# An antibody Fv against 4-carboxymuconolactone decarboxylase

The starting design is an antibody Fv that sits against a bacterial 4-carboxymuconolactone decarboxylase, mainly through its heavy-chain loops.

Target: MRKRLWPDEEGGIAFFRALDPDFADFIITHGYGAIYGDPTLDLRTRSLLTCAALAVMGRQRGIEAHFRGALNIGITGRELIAMLKQMGLYAGFATVNDAFRILKDVLDKRAAAER

Starting design: VH: QVQLVESGGGVVQPGRSLRLSCAASGFTFSNYNMHWIRQSPGKGLEWVAIIFIDDSYKYYADSVKGRFTISRDNSKNTLYLQMNSLRAEDTAVYYCAKQLPDYLGDVRVMTVWGQGTTVTVSS VL: DIQMTQSPSTLSTSVGDRVTITCRASQSIYDYLAWYQQKPGKAPKLLIYKASTLQSGVPSRFSGSGSGTEFTLTISSLQPDDFATYYCQQYYNGPTFGQGTKLEIK

Predicted structure:
């Protein structure tokens, strides 16, 4: 059973868990748990939205982790490329250039790990 | 060598349940999307379900939604299909299959199939 | 669901013949099409994906073509080992298979 929302984004939660365990539990339960527990948006939609937001914001470590997460739930590299193109139309293609590079790096690593 | 071996088939009455297993070897099971496909004389090949690398995300054919559950145990290199409320039309040979590795991940075809296990649903 | 219709249902033919099997999709699937071969008592074997890409180890006498809604599998010079049933499968969305084309000795 998955209790964690985003394993690679737990860096901030791990910091609070070391500093204040009760506050870390609060963030997990009432922040991430409540939002991701709402069935209005399915996990696929939430993953694409998160990837798009992080790509536009330029959060490189978050982008990488969420690209891996998206691929693990069946979102394809082609769909992520299409999402980045869509974001480039509205946010500027220069804004998403780093996200394209990160996506390529993620796909390259996955291909190397397959046999 | 890559190998998939299904088990758990048999003869059951309508309305009963059956659990199929698929033992995988020769590849890193946890890195691949896995499928169940069935074949019957009346309907031919019919895709049944996929489970992704993140096993919280799954898709089913409309004909089995709500009755069948696909799952995996990566520690045992085993794929499962729990089949509830079985009907006569579920009678088929059931195959598990490994998806083709693909750089972009959108080539959803099956490169390695097991030999199949037979499920017969009859009164 | 995308319906996949194969024709013919059965094809009687001789060793050495050029064989063409067709597959039609009920809507555009671009090039998201695969072909499988199945012999009695065996699981299907992947021959072609992306409409025309030959799977590793498949003899070059097999070829695929088409895009959109119409696709063909061609065997340029039929061999005895090629008598089998052939299935197309789309993977543009949830996978669906054609009904099969049985290739029989004449």
């Amino acid at each position: 059973m998955r209790k964690r929302l985003w394993p690679d984004e737990e860096g901030g939660i791990a910091f609070f868990r070391a500093l204040d365990p009760d506050f870390a539990d609060f963030i997990i339960t009432h922040g991430y748990g409540a939002i991701y527990g709402d069935p209005t948006l399915d996990l696929r939609t939430r993953s694409l939205l998160t990837c798009a937001a992080l790509a536009v914001m330029g959060r490189q470590r978050g982008i990488e982790a969420h690209f891996r997460g998206a691929l693990n739930i069946g979102i394809t590299g082609r769909e992520l490329i299409a999402m980045l193109k869509q974001m480039g139309l509205y946010a500027g293609f220069a804004t998403v250039n780093d996200a394209f590079r990160i996506l390529k790096d993620v796909l390259d690593k996955r291909a190397a790990a397959e046999r | 060598q890559v190998q998939l071996v299904e088990s758990g088939g048999g003869v059951v009455q309508p309305g009963r349940s059956l659990r199929l297993s698929c033992a995988a070897s020769g590849f890193t099971f946890s890195n691949y999307n896995m499928h169940w496909i069935r074949q019957s004389p009346g309907k031919g090949l019919e895709w049944v379900a996929i489970i992704f690398i993140d096993d919280s995300y799954k898709y089913y054919a409309d004909s089995v939604k709500g009755r069948f559950t696909i799952s995996r145990d990566n520690s045992k290199n085993t794929l499962y299909l729990q089949m509830n409320s079985l009907r006569a039309e579920d009678t088929a040979v059931y195959y598990c299959a490994k998806q083709l590795p693909d750089y972009l991940g959108d080539v959803r075809v099956m490169t390695v199939w097991g030999q199949g296990t037979t499920v017969t649903v009859s009164s | 669901d995308i319906q996949m219709t194969q024709s013919p249902s059965t094809l009687s033919t001789s060793v050495g013949d050029r064989v063409t099997i067709t597959c039609r999709a009920s809507q555009s699937i671009y090039d998201y099409l695969a072909w499988y071969q199945q012999k009695p008592g065996k699981a299907p074997k992947l021959l072609i994906y992306k409409a025309s890409t030959l799977q590793s180890g498949v003899p070059s006498r097999f070829s695929g073509s088409g895009s959109g809604t119409e696709f063909t599998l061609t065997i340029s010079s039929l061999q005895p080992d090629d008598f089998a049933t052939y299935y197309c499968q789309q993977y543009y969305n949830g996978p669906t298979f054609g009904q099969g084309t049985k290739l029989e000795i004449k």

All structures and outcomes here are computed, not measured in a laboratory. Numbering runs sequentially along each chain and follows no antibody scheme.

In CDR-H2, heavy-chain I53 and D54 make backbone-to-backbone hydrogen bonds with target N72, while heavy-chain F52 and Y57 lie against target I73. In CDR-H3, heavy-chain Y103 rests on the helix carrying target L107, D108 and A111, and heavy-chain D106 forms a salt bridge with target R78. That arginine also hydrogen-bonds to light-chain Y32 and lies near the like charge of light-chain K50.

## CDR-H2 and CDR-H3 along target N72 to R78

Trial 1. Does heavy-chain D54→W leave binding unchanged?

Prediction: No, binding drops sharply. The aspartate fits against target N72 and I73, whereas the tryptophan variant cannot be placed reliably on the target. The large ring may disturb the backbone pairing at this spot.

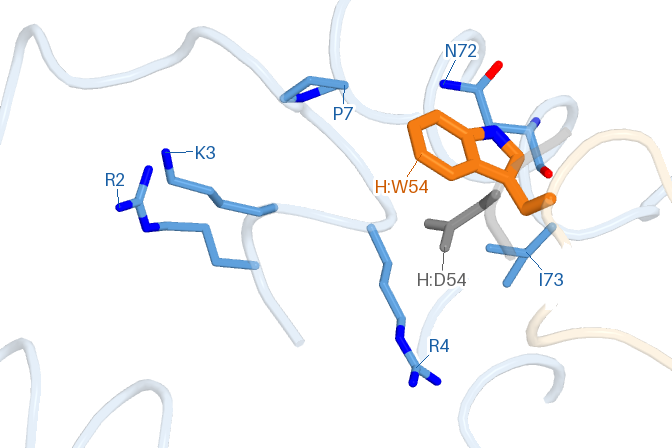
Heavy-chain D54→W beside target R4, N72 and I73, with the old side chain gray, the new one orange and target residues blue. Here and below, any dashes link polar atoms that lie close in one sampled model; the discussion ignores those that don't recur across predictions.

Trial 2. Is heavy-chain Y57→A enhancing, neutral or detrimental for affinity?

Prediction: Enhancing, and the variant becomes the baseline. Tyrosine touches target R44 and I73, while alanine keeps only I73. The arginine contact appears dispensable, and a methyl group may let the loop settle more easily against the nonpolar isoleucine.

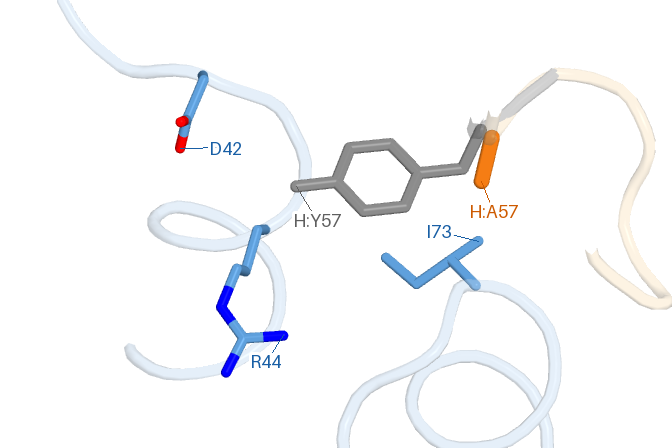
Heavy-chain Y57→A with target D42, R44 and I73.

Trial 3. Is binding preserved with heavy-chain D55→A + Y59→D + L104→Y?

Prediction: Preserved and improved, so all three replacements join the baseline. In CDR-H3, Y104 keeps leucine's backbone bond to target G77 and its packing against G77 and R78, and it also reaches target I81 and L107. In CDR-H2, position 55 has no lasting contact either way, and position 59 gives up a faint touch on target R44. Covering more hydrophobic surface with the ring is a plausible explanation, although no replacement is tested alone.

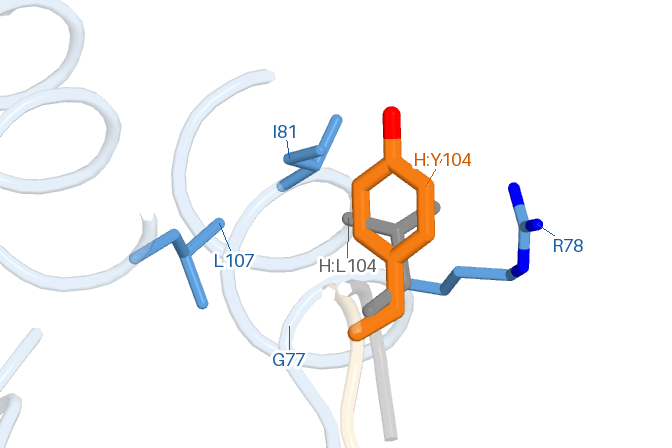
Heavy-chain L104→Y with target G77, R78, I81 and L107.

Trial 4. Does heavy-chain S56→G + R108→P reduce the binder's hold on the target?

Prediction: Yes, the hold is greatly reduced. Serine only grazes target R4 and L43, but arginine hydrogen-bonds to the backbone of target G74. Neither new residue keeps a contact. Proline cannot donate that bond and may distort CDR-H3, while glycine may loosen CDR-H2.

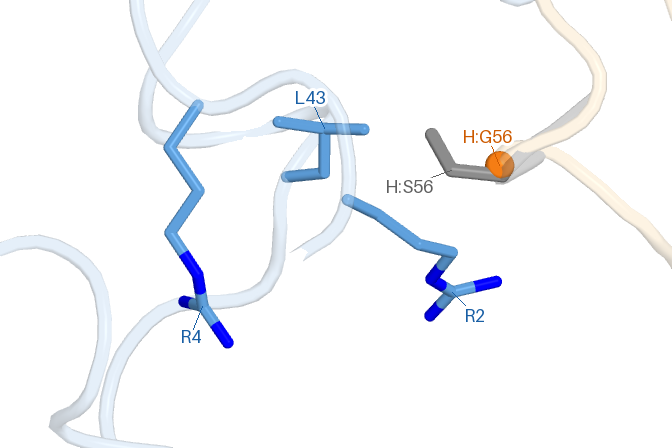
Heavy-chain S56→G with target R2, R4 and L43.

Trial 5. Is the binder improved by heavy-chain I53→K + Y104→L?

Prediction: It appears not; binding worsens greatly, and no dependable arrangement emerges. Lysine brings a charge to where isoleucine fits against target N72. Restoring leucine removes the ring that reaches target I81 and L107. The starting design docks with that same leucine, which casts more suspicion on the lysine.

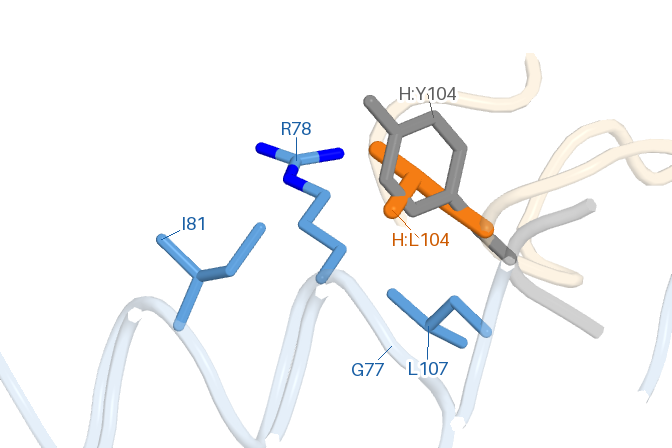
Heavy-chain Y104→L with target G77, R78, I81 and L107.

Trial 6. Does heavy-chain F52→L + S56→V + D106→Q bring stronger binding than the baseline's?

Prediction: No, binding weakens severely, and the Fv's placement becomes uncertain. Leucine removes the aromatic ring over target I73 and G74, and neutral glutamine cannot reproduce the salt bridge to target R78. Either could matter, as could a branched valine where serine skims target R4 and L43.

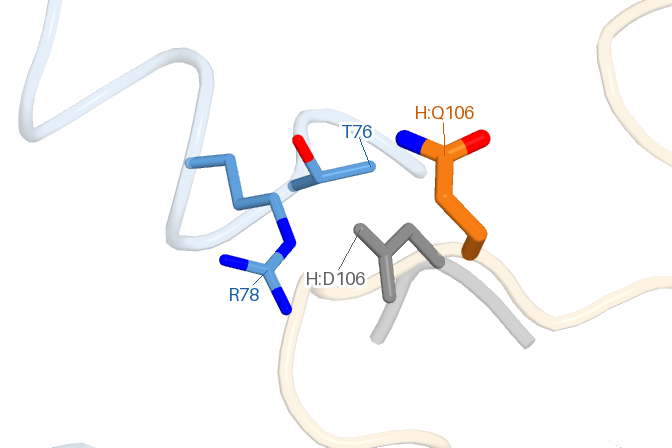
Heavy-chain D106→Q, laid onto the baseline's pose, with target T76 and R78.

Trial 7. Does heavy-chain F52→R + A57→M + G105→L leave binding unchanged?

Prediction: No, binding falls steeply, with no clear docking. Arginine puts a charge where phenylalanine covers target I73, and methionine returns bulk beside that same residue. Leucine adds a side chain where glycine just brushes target T76. Charge mismatch and crowding are both possible causes.

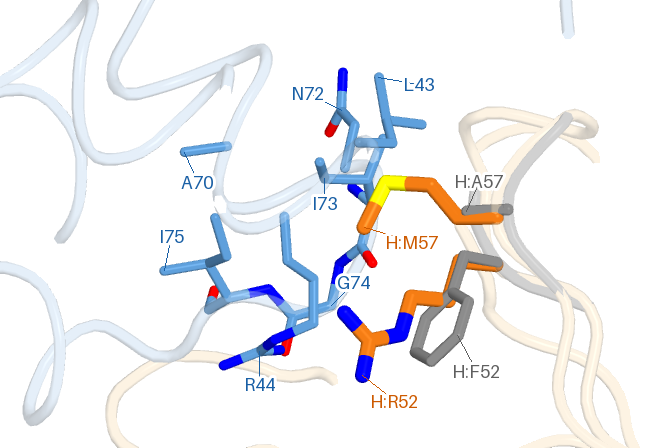
Heavy-chain F52→R + A57→M, laid onto the baseline's pose, with target R44, I73 and G74.

Trial 8. Is heavy-chain I53→K + Y104→L + T111→D enhancing, neutral or detrimental?

Prediction: Strongly detrimental. As in trial 5, the side chains facing target N72, I81 and L107 change, and the complex has no reliable geometry. Heavy-chain T111 makes no lasting contact, and an aspartate there does not rescue the other two replacements.

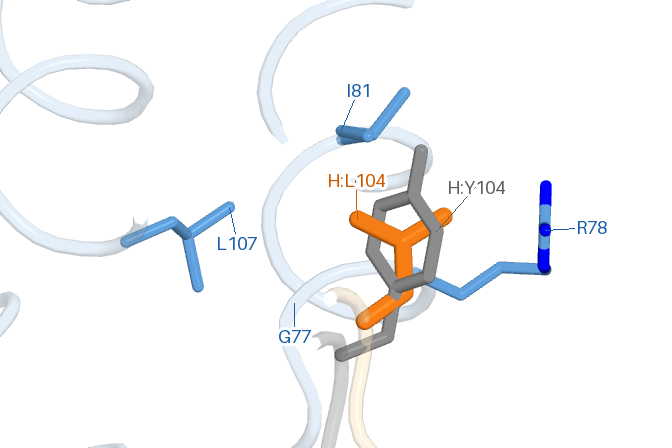
Heavy-chain Y104→L beside target G77, R78, I81 and L107.

## CDR-H1, CDR-H3 and the target's C-terminal end

Trial 9. Is binding preserved with heavy-chain Y32→N + P101→A?

Prediction: Preserved and improved, and both replacements enter the baseline. Both positions shift from target E114 to R115, which the asparagine touches lightly and the alanine packs against. Neighbouring heavy-chain N31 now hydrogen-bonds to the backbone of target E114, bonds through its own backbone to target R115, and lies against that arginine. Meanwhile, heavy-chain Y104 loses its contact with target I81. Together, the smaller side chains may make room for the target's tail to settle along CDR-H1.

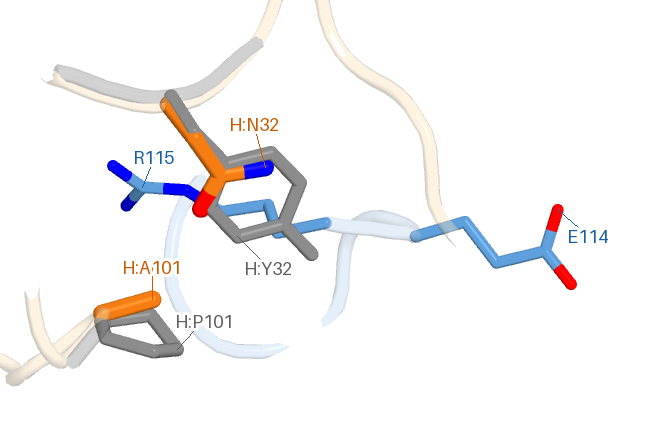
Heavy-chain Y32→N + P101→A with target E114 and R115.

Trial 10. Does heavy-chain F52→L + D102→W reduce the binder's hold?

Prediction: Yes, by a wide margin, and the variant finds no convincing position. The ring over target I73 and G74 is again removed. In CDR-H3, a bulky tryptophan takes the place of an aspartate that lightly touches target R115, which may crowd the tail or remove a helpful negative charge.

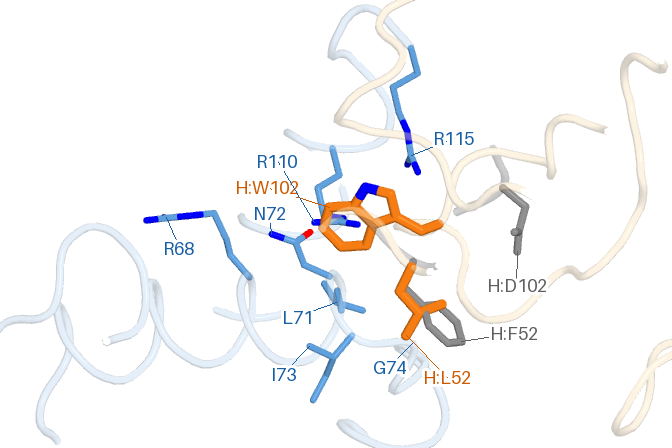
Heavy-chain F52→L + D102→W, laid onto the baseline's pose, with target I73, G74 and R115.

Trial 11. Is the binder improved by heavy-chain Y104→F?

Prediction: It appears not; binding stays about the same, and the baseline keeps tyrosine. Phenylalanine makes the same backbone bond to target G77 and rests against the same target G77, R78 and L107. This single replacement suggests that the hydroxyl adds little to what the ring and backbone provide.

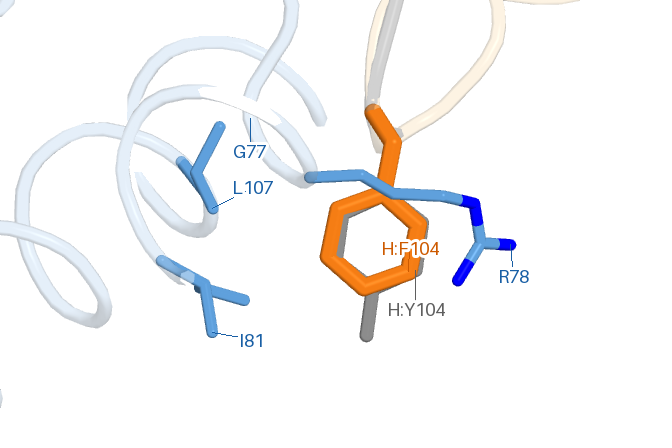
Heavy-chain Y104→F with target G77, R78, I81 and L107.

## CDR-H2 and the surrounding loops

Trial 12. Does heavy-chain F52→V + I53→Y + light-chain Y32→L bring stronger binding than the baseline's?

Prediction: No, binding is far weaker, and the docking is unresolved. Valine offers less surface to target I73 and G74, while tyrosine adds bulk against target N72, so the loop's shape may no longer match. Light-chain Y32 only grazes target R78 in this baseline, making it a less obvious cause.

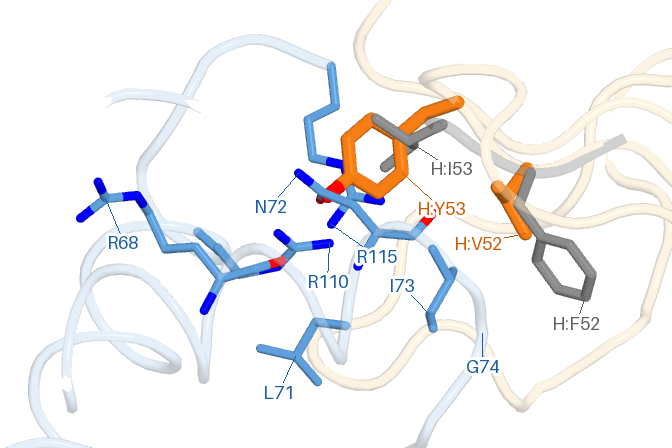
Heavy-chain F52→V + I53→Y, laid onto the baseline's pose, with target N72, I73 and G74.

Trial 13. Does heavy-chain T28→G + D54→Y leave binding unchanged?

Prediction: No, binding goes down sharply. Tyrosine keeps aspartate's contacts with target N72 and I73, and it also lies against target R4 and hydrogen-bonds to its backbone. Heavy-chain A101 and Y104 pick up target E114 and I81, respectively. In CDR-H1, however, glycine loses threonine's packing against target R115, and heavy-chain N31 loses its bonds and packing with the tail. The new contacts apparently fail to offset the loss of that grip, of aspartate's charge, or of both.

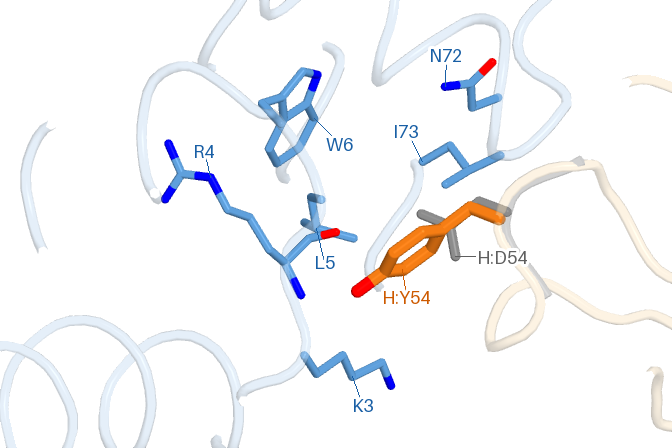
Heavy-chain D54→Y with target R4, N72 and I73.

Trial 14. Is heavy-chain F27→H + F52→V + A57→V enhancing, neutral or detrimental?

Prediction: Strongly detrimental, with no trustworthy placement. The valines shrink one side chain and enlarge another around target I73, possibly spoiling the fit. Heavy-chain F27 only skims target R115, although histidine could alter the shape of CDR-H1.

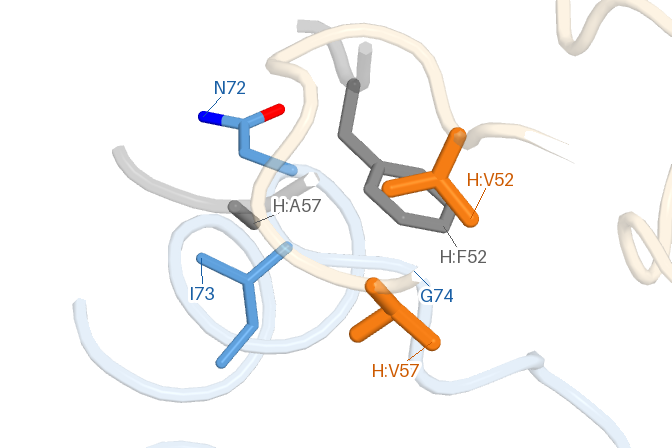
Heavy-chain F52→V + A57→V with target N72, I73 and G74.

Trial 15. Is binding preserved with heavy-chain N31→Q + D54→V + Y103→W?

Prediction: No, it is greatly reduced, and the complex is poorly defined. Glutamine lengthens the residue holding target E114 and R115, and valine adds branching beside target N72. Tryptophan enlarges the ring on target L107, D108 and A111 and lacks tyrosine's hydroxyl. With separate patches altered together, the cause cannot be singled out.

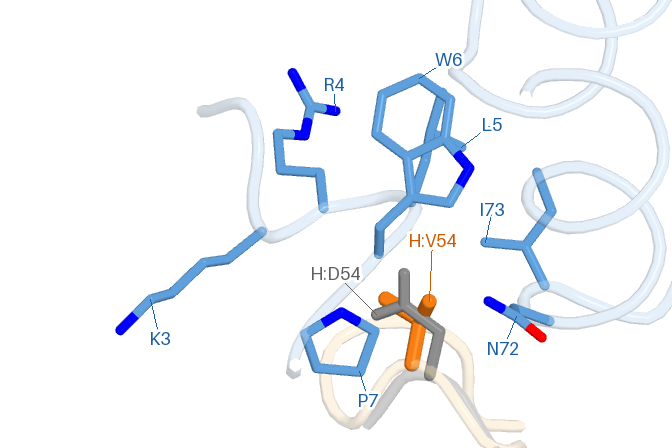
Heavy-chain D54→V with target R4, N72 and I73.

Trial 16. Does heavy-chain I53→L + S56→L + Y103→F reduce the binder's hold?

Prediction: Yes, severely, and no settled docking remains. The leucines change the branching against target N72 and add bulk near target L43. Phenylalanine lacks the hydroxyl that can hydrogen-bond to target D108. That bond may be important, but this trial does not isolate it.

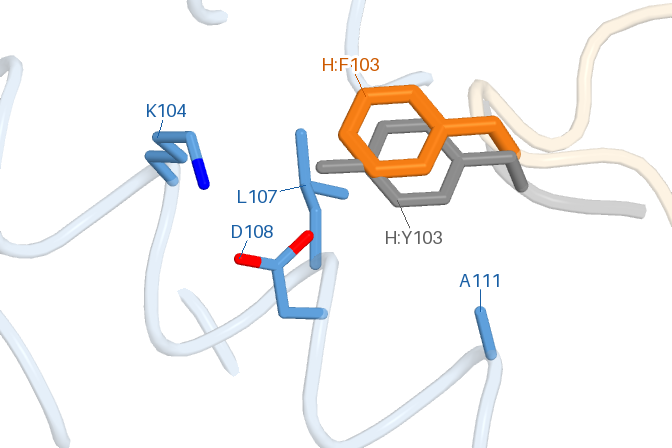
Heavy-chain Y103→F with target K104, L107, D108 and A111.

## The whole interface

The best design is the baseline from trial 9, carrying heavy-chain Y32→N + D55→A + Y57→A + Y59→D + P101→A + L104→Y. Its interface is modelled with confidence, and it is predicted to bind far better than the starting design.

Final design: VH: QVQLVESGGGVVQPGRSLRLSCAASGFTFSNNNMHWIRQSPGKGLEWVAIIFIDASAKDYADSVKGRFTISRDNSKNTLYLQMNSLRAEDTAVYYCAKQLADYYGDVRVMTVWGQGTTVTVSS VL: DIQMTQSPSTLSTSVGDRVTITCRASQSIYDYLAWYQQKPGKAPKLLIYKASTLQSGVPSRFSGSGSGTEFTLTISSLQPDDFATYYCQQYYNGPTFGQGTKLEIK

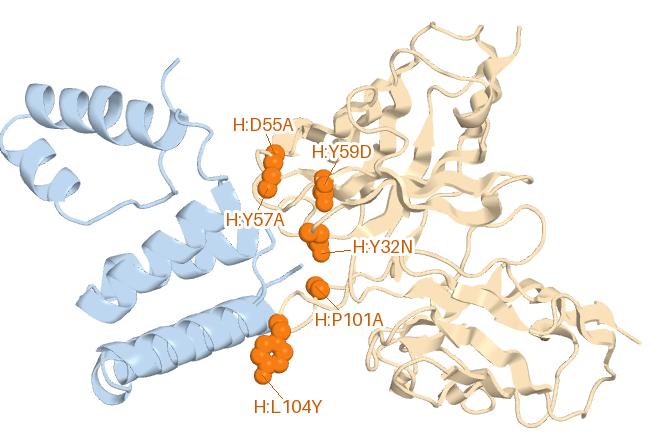
The final complex, with the target pale blue, the binder pale orange and side chains that differ from the start as orange spheres.

What does this target want from a binder?

Along target N72 to G74, the predictions favor backbone pairing supported by closely fitting side chains: aromatic heavy-chain F52, nonpolar I53, compact D54 and a small residue at 57. Heavy-chain R108 adds a hydrogen bond to the target backbone.

Against the target's helices, they favor tyrosine at heavy-chain 103, tyrosine or phenylalanine at 104, and an acidic residue at 106 facing target R78. At the tail, they favor the smaller heavy-chain pair N32 and A101, with T28 and N31 retained to meet target R115.

They disfavor tryptophan at heavy-chain 54, and every tested combination that replaces heavy-chain F52, I53, D54, Y103, D106 or R108. Most of those warnings come from grouped replacements, so they suggest positions to preserve without proving each one essential.